User: The target is a DUF4258 domain-containing protein from Bacteria. Its sequence is: MPYVLTAHAADAMEKRNIRREWLESVLVAPGRKSPDLVDSSLEHWLRIIPEHDNRVLRVIVNIQANPLRVVTLYFDRTVRGQL
The starting binder, a minibinder of 84 residues, is: MSPPEDLDVENMTFKDLVREVRSSDPSTARALMLSSSGDAAAAIAAILSGDDDDDDDDDDDDDDDSDQVFLAMMRFLKRLRRRQ

Here is the predicted structure of the unmutated complex.
Amino acid sequence: MPYVLTAHAADAMEKRNIRREWLESVLVAPGRKSPDLVDSSLEHWLRIIPEHDNRVLRVIVNIQANPLRVVTLYFDRTVRGQL
Amino acid sequence: MSPPEDLDVENMTFKDLVREVRSSDPSTARALMLSSSGDAAAAIAAILSGDDDDDDDDDDDDDDDSDQVFLAMMRFLKRLRRRQ
């Protein structure tokens, strides 16, 4: 799946030690997708990452962009165990 | 809607977003704070209260909290520019 990272997303991956294979696993097979409640061009794609203590990686993407644009991503503590 | 407006805002760094909001009309900064919830609103208020952006380190202590402020400002600015 083709995608691009914004400057903030690339920085976030580095600062937060998010491996590219984790991001790509979310983009290939998200466990949940939900619309952004404020900006309809954005969606939240979530997946449990077993390799990182089953933490949930939330990836925020602009689905109206081609290629898909990853705006930011982080491990979301508020939804752990709710997938 | 023009793709350039979305891309321009989505590619801004956090410092760029703060600068844009601070250079806007004062009512813009107030609207951003009122549209934000709880801890994000407090963080935005502290950033906008005249502190120098470069010395503040909203770093990676708490990944999701940091991004809530970034997202709030980014979404708000995208909405503002779409209406112009």
């Amino acid at each position: 799946m083709p995608y691009v990272l914004t400057a903030h997303a690339a920085d976030a991956m580095e600062k937060r030690n998010i491996r590219r294979e984790w991001l790509e696993s979310v983009l290939v097979a998200p466990g949940r997708k939900s619309p952004d409640l404020v900006d309809s061009s954005l969606e939240h794609w979530l997946r449990i990452i077993p390799e990182h203590d089953n933490r949930v990686l939330r990836v925020i993407v602009n689905i109206q962009a081609n290629p898909l644009r990853v705006v930011t991503l982080y491990f979301d503590r508020t939804v752990r165990g709710q997938l | 809607m023009s793709p350039p407006e979305d891309l321009d805002v989505e590619n801004m760094t956090f410092k760029d977003l703060v600068r844009e909001v601070r250079s806007s009309d004062p009512s813009t900064a107030r609207a951003l704070m009122l549209s934000s919830s709880g801890d994000a609103a407090a963080a935005i208020a502290a950033i906008l209260s005249g502190d120098d952006d470069d010395d503040d380190d909203d770093d990676d202590d708490d990944d999701d909290d940091s991004d809530q402020v970034f997202l709030a400002m980014m979404r708000f600015l995208k909405r503002l520019r779409r209406r112009q």
All structures and outcomes here are computed, not measured: they are in silico predictions of binding that rest on a model's own score for the interface. May I ask whether the E5K/F70Y variant is predicted to bind the target less or more avidly than this starting design?

Reply: About equally avidly, by prediction, so the starting design stays the running best. Residue 5, in the binder's first helix, has no steady target contact as Glu or as Lys. Residue 70, in helix 5, packs against the target's His8 as Phe and still does as Tyr. Both are aromatic, which probably explains why that contact survives. Leu7 of the binder does lose its packing on the target's Arg69, at no visible cost.

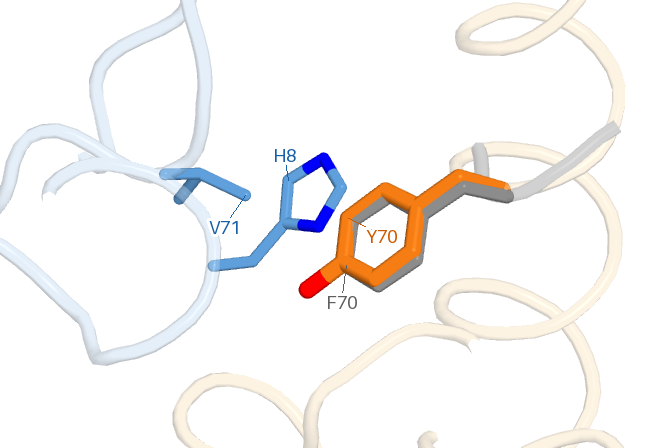
Close-up of F70Y, with the old side chain in gray, the new one in orange, and the target's His8 and Val71 in blue. Each close-up shows one of several predicted models, with close polar atoms joined by dashes; only those that persist from model to model count as bonds in the text.

User: I need a binder predicted to be at least as good as the running best. Does the S35M/D63N/D64R variant clear that bar?

Reply: Yes, and it is predicted to surpass it, so all three substitutions are carried forward. In helix 5, Asp64 packs on the target's Tyr74 but lies close to Asp76, another negative charge. Arg64 keeps Tyr74, adds Thr78 and forms a salt bridge with Asp76. Asn63 still packs on the target's Arg16 but gives up the salt bridge Asp63 made there. Residue 35, in helix 3, has no steady contact either way. Nearby, the binder's Asp60 and Asp61 gain salt bridges with the target's Arg55 and Arg77, and Asp60 also packs on Phe75. Replacing repulsion with attraction at 64 is a plausible reason, but the three changes are not separated.

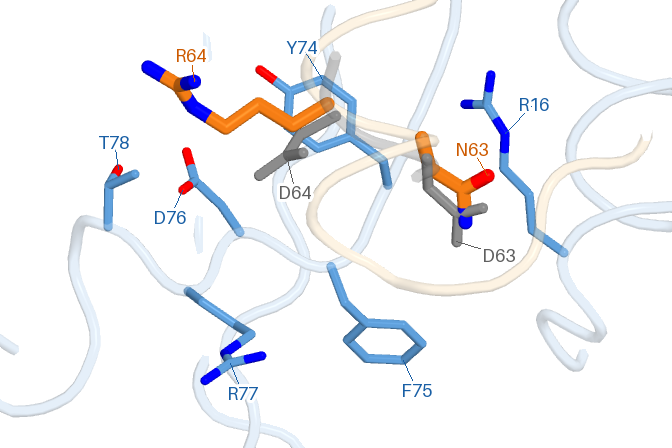
Close-up of D64R and D63N, with the target's Arg16, Tyr74, Phe75, Asp76, Arg77 and Thr78.

User: Is the D67S variant, changed in helix 5, predicted to be a stronger binder than the running best?

Reply: No, weaker by prediction, and Asp67 stays. Asp67 has a salt bridge with the target's Arg16, hydrogen bonds to His8 and Thr72, and packing on Thr72 and Tyr74. Ser67 keeps hydrogen bonds to Arg16 and Thr72 and the packing on Tyr74, but loses the rest. Asp60 also comes away from Phe75. The likely reason is charge: serine is neutral and cannot form a salt bridge with Arg16.

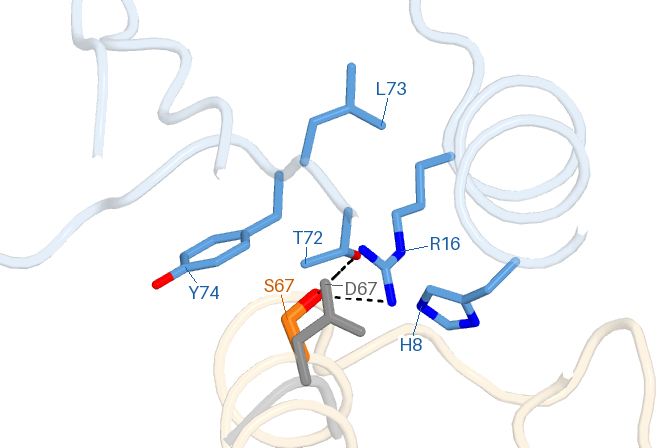
Close-up of D67S, with the target's His8, Arg16, Thr72, Leu73 and Tyr74.

User: What consequence does L7F/M74R have for the predicted binding of the binder to the target?

Reply: Binding is predicted to become weaker, so neither substitution is kept. In helix 1, Leu7 packs on the target's Arg69, while Phe7 finds no steady contact. In helix 5, Arg74 keeps Met74's packing on Val71 and adds a salt bridge with the target's Asp39. Elsewhere, the binder's Leu71 loses its packing on Ile60 and Thr72, Glu10 loses its packing on Asn62, and Thr13 gains Ala7. One inference is that the new salt bridge doesn't make up for the lost packing, though the pair leaves open which substitution is responsible.

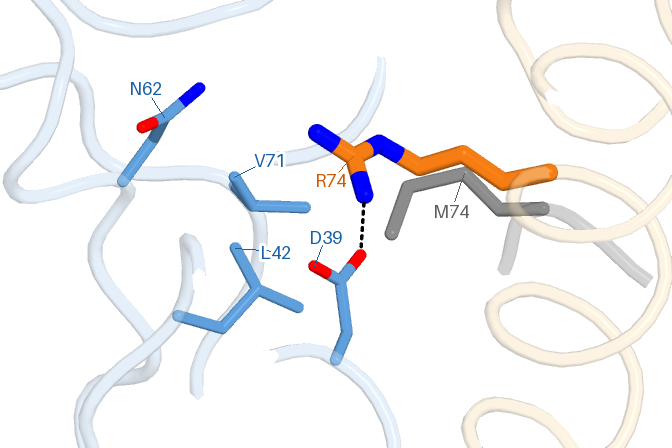
Close-up of M74R, with the target's Asp39, Leu42, Asn62 and Val71.

User: Is the L71S variant, another change in helix 5, predicted to be the better binder here?

Reply: No, it is predicted to be far worse, and Leu71 remains. Leu71 packs on the target's Ile60 and Thr72. With Ser71 the model no longer places the binder reliably, so no replacement contacts can be read. Serine is small and polar, so the loss of greasy bulk beside Ile60 is the probable cause.

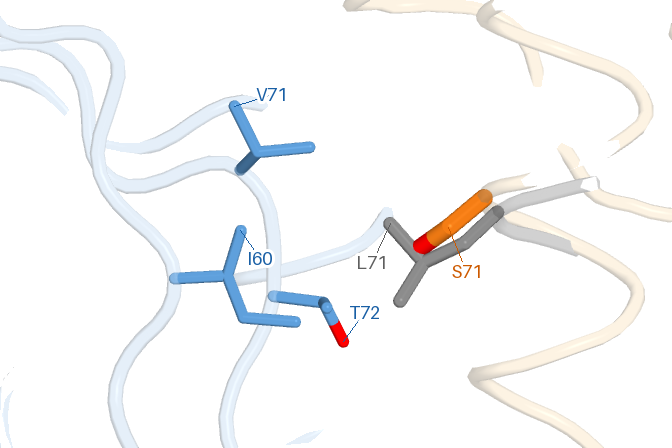
Close-up of L71S, with the target's Ile60, Val71 and Thr72.

User: Which better describes the D61M/F70N/R82H variant, by prediction: a stronger binder than the running best, or a weaker one?

Reply: A much weaker one, by prediction, so the running best is unchanged. All three positions are in helix 5. Asp61 has a salt bridge with the target's Arg77, Phe70 packs on His8, and Arg82 only grazes Asp39 and Ser41. The model gives no dependable placement for the variant, so the new contacts are unknown. Losing the charge at 61 and the aromatic ring at 70 could both matter, but the trio cannot say which does.

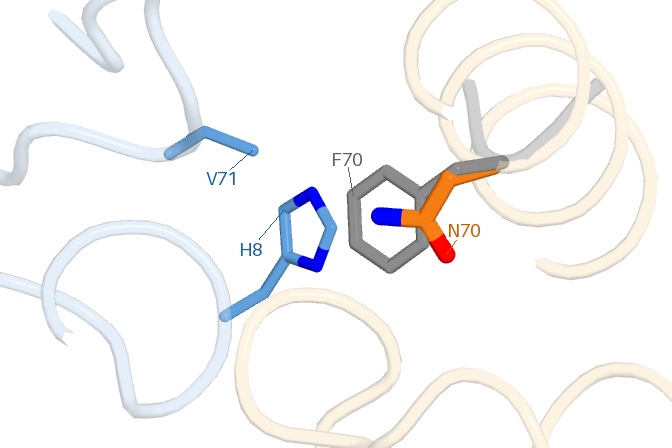
Close-up of F70N, with the target's His8 and Val71.

User: Is the S2W/L71V variant predicted to bind the target less or more avidly than the running best?

Reply: Far less avidly, by prediction, and neither substitution is carried forward. Ser2, in a loop near the start of the binder, hydrogen-bonds to the target's Asn62 and, backbone to backbone, to Gln64. Trp2 holds no steady contact. Val71 merely grazes Ile60 and Thr72, where Leu71 packs on them. Asp60 also loses Arg55 and Phe75, and Asp67 its packing on Thr72. Valine is smaller than leucine, which may explain the thinner contact at 71, but the share owed to each substitution is unresolved.

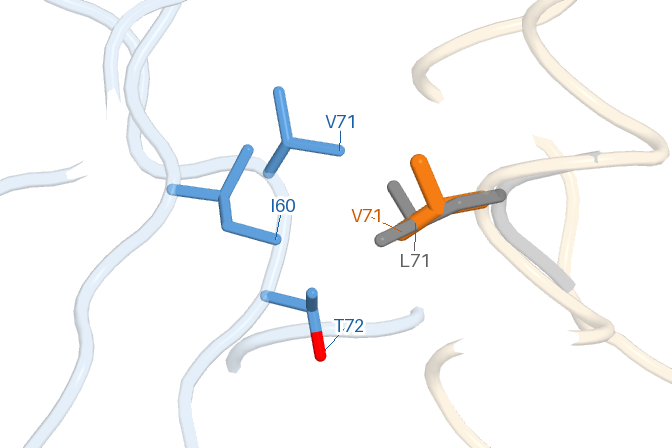
Close-up of L71V, with the target's Ile60, Val71 and Thr72.

User: I still need a binder predicted to match the running best or beat it. Does the F70Y/L71I variant clear that bar?

Reply: No, it is predicted to fall short, and the running best stands. Tyr70 still packs on the target's His8, and Ile71 still packs on Ile60 and Thr72, so the contacts at the changed positions don't explain the result. The differences lie around them: Asp60 loses its salt bridge with Arg55 and its packing on Phe75, Met74 loses its packing on Val71, and Glu10 gains packing on Val71. Isoleucine matches leucine in size but not in shape, which may disturb these neighbors.

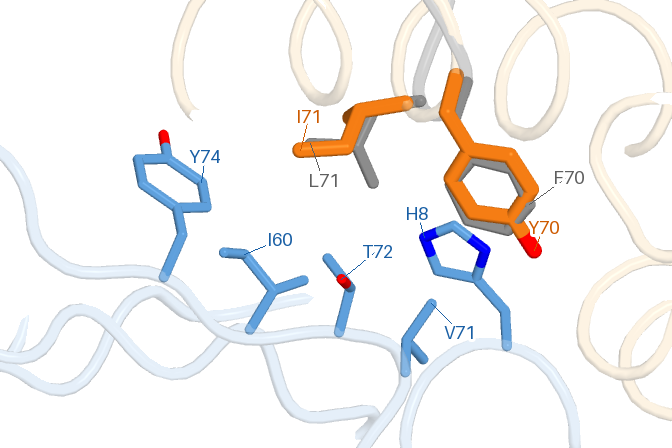
Close-up of L71I and F70Y, with the target's His8, Ile60, Val71, Thr72 and Tyr74.

User: Is the S24L variant, changed in a loop of the binder, predicted to be a stronger binder than the running best?

Reply: Yes, stronger by prediction, and Leu24 joins the running best. Neither Ser24 nor Leu24 has a steady target contact, and the one listed difference is a loss, Asp60's packing on Phe75. The contacts therefore don't explain the gain. An effect within the binder itself is possible, but nothing here shows it.

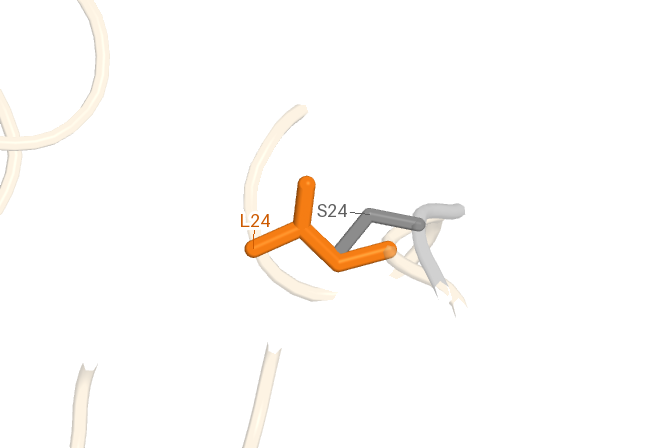
Close-up of S24L, where no target residue is close enough to be drawn.

User: What consequence does R30Q, in helix 3, have for the predicted binding?

Reply: Practically none; predicted binding is about unchanged, and Arg30 stays. Neither Arg30 nor Gln30 has a steady target contact. The substitution removes a positive charge, but apparently too far from the target to matter.

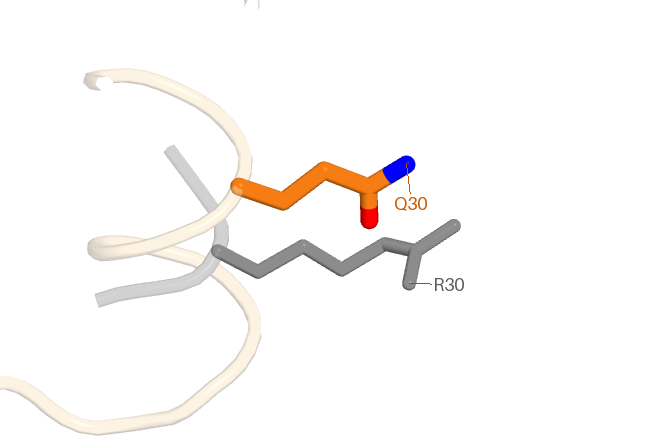
Close-up of R30Q, where no target residue is close enough to be drawn.

User: Is the E10N/F70I/M74H variant predicted to be the better binder here?

Reply: No, it is predicted to be far worse, and none of the three is kept. In helix 1, Glu10 has a salt bridge with the target's Arg69, a hydrogen bond to Asn62, and packing on Asn62, Arg69 and Val71. Asn10 packs on Thr6 and Arg69 and pairs backbone to backbone with Ala7. Ile70 still packs on His8, while His74 only grazes Val71. The whole binder shifts, and Leu7, Asn11 and Asn63 lose their contacts with Arg69, Ala7 and Arg16. Neutral asparagine cannot replace the salt bridge, a likely contributor, but three substitutions share this result.

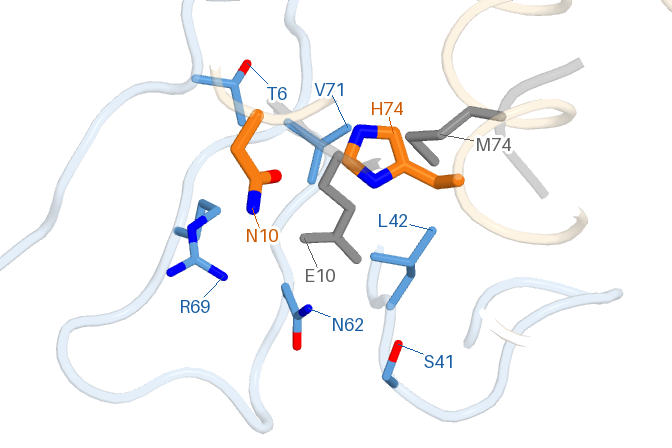
Close-up of E10N and M74H, with the target's Thr6, Ser41, Leu42, Asn62, Arg69 and Val71.

User: Which better describes the F14R variant, by prediction: a stronger binder than the running best, or a weaker one?

Reply: Neither; it is predicted to bind about equivalently, and Phe14 stays. Phe14, in helix 2, only grazes the target's His8, and Arg14 has no steady contact. So slight a touch probably contributes little, which would explain why losing it changes little.

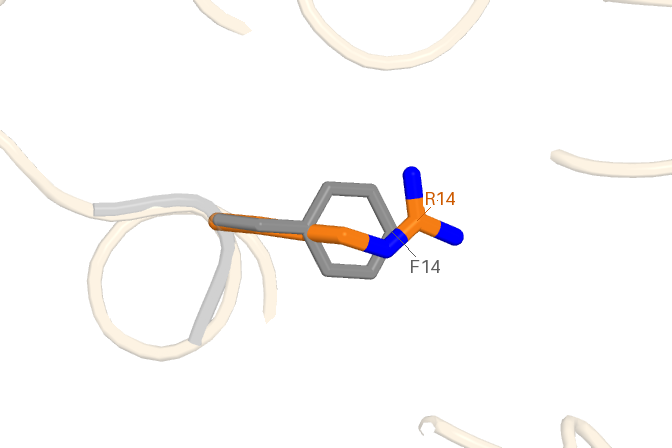
Close-up of F14R, where no target residue is close enough to be drawn.

User: Is the E10I variant predicted to bind the target less or more avidly than the running best?

Reply: Less avidly, by prediction, so Glu10 is retained. Ile10 just grazes the target's Thr6, Asn62, Arg69 and Val71, and Glu10's salt bridge with Arg69 and hydrogen bond to Asn62 are gone. Leu7 loses its packing on Arg69, and Asn11 exchanges a hydrogen bond to Ala7's backbone for one to Arg69. The probable reason is that isoleucine has no charge to offer Arg69.

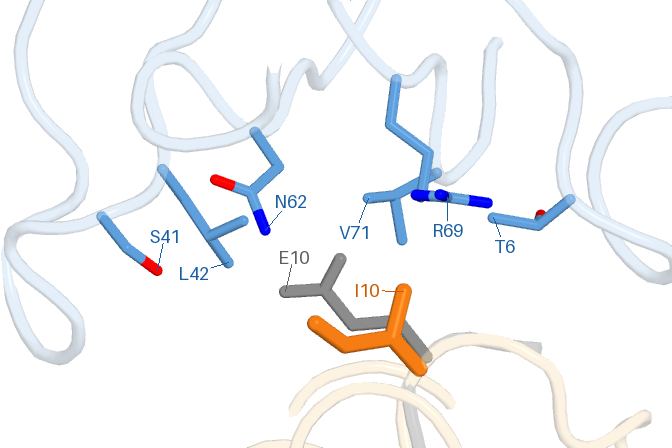
Close-up of E10I, with the target's Thr6, Ser41, Leu42, Asn62, Arg69 and Val71.

User: Does the D39K/D55E variant, with both changes in the binder, clear the bar of predicted binding at least as good as the running best?

Reply: Yes, and it is predicted to surpass it, so both substitutions are carried forward. The binder's residue 39, in helix 4, and residue 55, in a loop, have no steady target contact before or after. D39K reverses a charge and D55E preserves one, but the contacts explain neither the gain nor which substitution brings it.

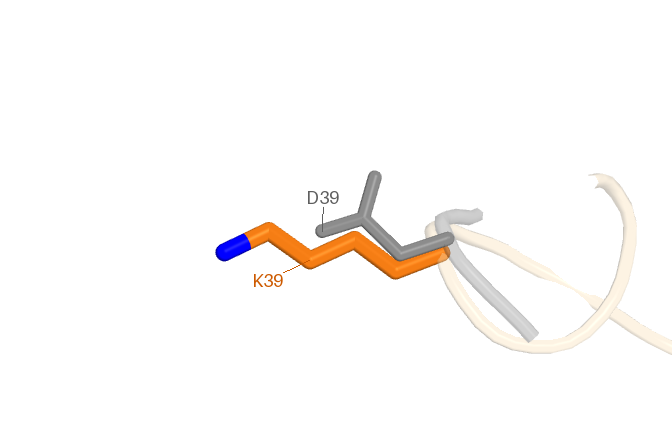
Close-up of D39K on the binder, where no target residue is close enough to be drawn.

User: Is the D67S variant, now built on the updated running best, predicted to be a stronger binder than it?

Reply: No, weaker by prediction, and Asp67 stays. Ser67 keeps a hydrogen bond to the target's Arg16 and packing on Tyr74. It loses the salt bridge with Arg16, the hydrogen bonds to His8 and Thr72, and the packing on Thr72. Met74 also loses its packing on Val71. The missing negative charge again offers the simplest explanation.

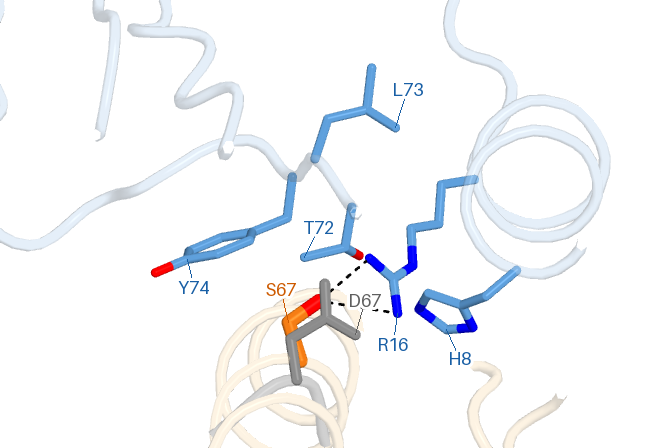
Close-up of D67S on the updated design, with the target's His8, Arg16, Thr72, Leu73 and Tyr74.

User: What consequence does D61Q/R79H, in helix 5, have for the predicted binding?

Reply: Little or none; predicted binding is about the same, and the running best is unchanged. Asp61 has a salt bridge with the target's Arg77 and a hydrogen bond to it from its own backbone, while Gln61 has no steady contact. Arg79 grazes Val38, and His79 does not. The inference is that the link from 61 to Arg77 adds little to the prediction.

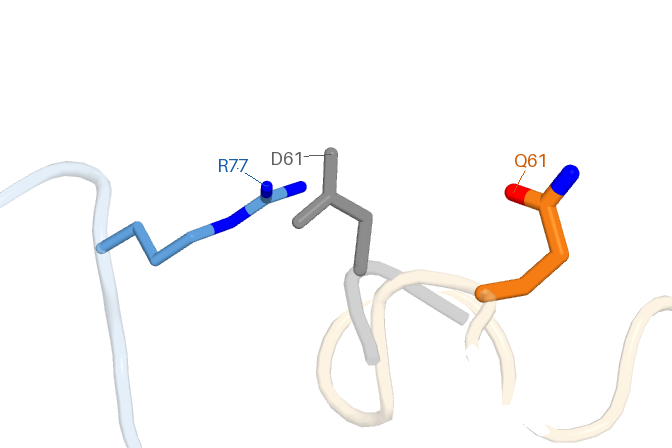
Close-up of D61Q, with the target's Arg77.

User: Is the R64E/F70Y variant predicted to be the better binder here?

Reply: No, it is predicted to be far worse, and Arg64 and Phe70 stay. Arg64 has a salt bridge with the target's Asp76 and packs on Tyr74, Asp76 and Thr78, despite lying near the like charge of Arg58. Glu64 still packs on Tyr74 and Asp76, and its side chain hydrogen-bonds to Arg77's backbone, but it brings a negative charge up to Asp76. Tyr70 keeps its packing on His8. Glu10 gains packing on Val71 as Met74 loses it. Repulsion at Asp76 is the likeliest reason, though the pair is not separated.

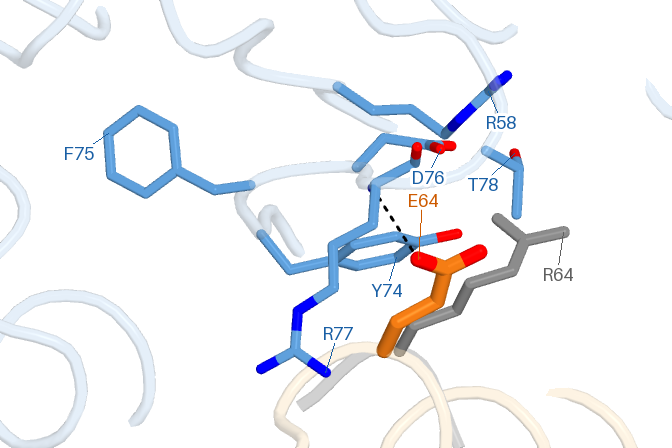
Close-up of R64E, with the target's Arg58, Tyr74, Phe75, Asp76, Arg77 and Thr78.

User: Which better describes the D67P variant, by prediction: a stronger binder than the running best, or a weaker one?

Reply: A far weaker one, by prediction, and it is not carried forward. Pro67 packs on the target's Arg16, Thr72 and Tyr74 but makes none of Asp67's hydrogen bonds and no salt bridge. Asn63 loses Arg16, and Arg64 loses its packing on Tyr74 and Thr78. Small gains by Glu10, Asn11 and Met35 do not compensate. Proline has no charge and tends to disrupt helices, which could account for both the local and the wider losses.

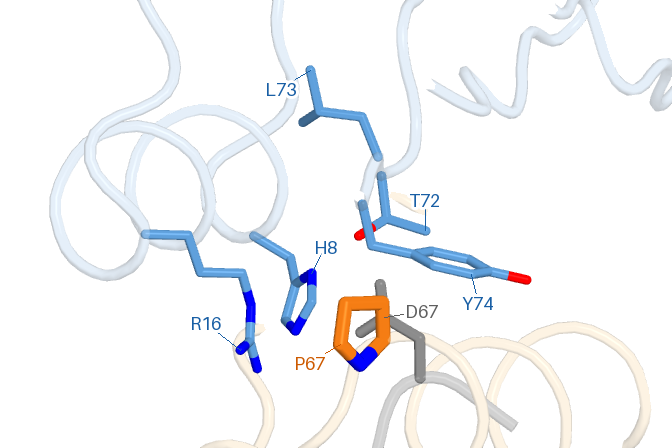
Close-up of D67P, with the target's His8, Arg16, Thr72, Leu73 and Tyr74.

User: Which design is the overall best, then?

Reply: The one carrying S24L, S35M, D39K, D55E, D63N and D64R, which is predicted to be far better than the starting design. Its sequence is: MSPPEDLDVENMTFKDLVREVRSLDPSTARALMLMSSGKAAAAIAAILSGDDDDEDDDDDDDNRDSDQVFLAMMRFLKRLRRRQ

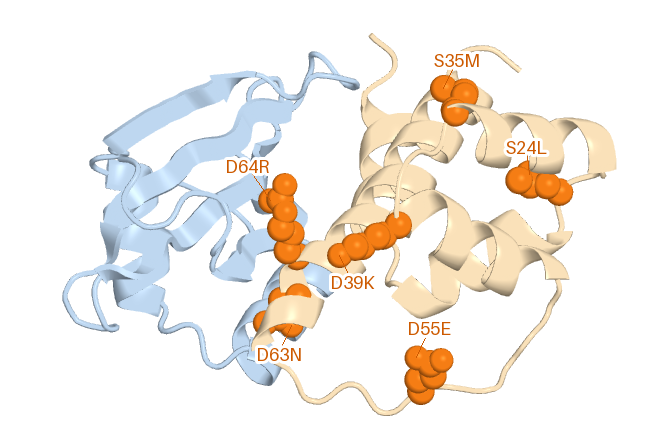
The whole final complex, with the target in pale blue, the binder in pale orange, and the side chains that differ from the start as orange spheres.

User: What does this target want from a binder?

Reply: The predictions favor a helix 5 that matches the target's charges around a greasy center, supported by helix 1.

Position 67 wants a negative side chain for Arg16, one that also reaches His8 and Thr72. Serine is predicted weaker on two backgrounds, and proline far weaker. Position 10 wants glutamate for Arg69 and Asn62: isoleucine alone is predicted weaker, and asparagine appears only in a far weaker trio.

Position 71 wants leucine against Ile60 and Thr72. Serine alone is predicted far worse; valine and isoleucine also fall short, but only alongside other substitutions. Position 64 favors a positive side chain facing Asp76 and Tyr74. Arginine arrives in a better trio and glutamate in a far worse pair, so the evidence agrees without isolating it.

At 70, an aromatic side chain suits His8, and tyrosine looks tolerable, since E5K/F70Y holds level. Asparagine and isoleucine there are untested alone. Methionine at 74 packs on Val71, but its replacements also come only in groups.

What to avoid is a neutral residue at 10 or 67, a negative one at 64, a small polar one at 71, and proline at 67. Positions 14 and 30 appear tolerant, as do 61 and 79 when changed together. Finally, S24L and the D39K/D55E pair are predicted to help without touching the target, so positions outside the interface deserve attention even when the contacts cannot say why.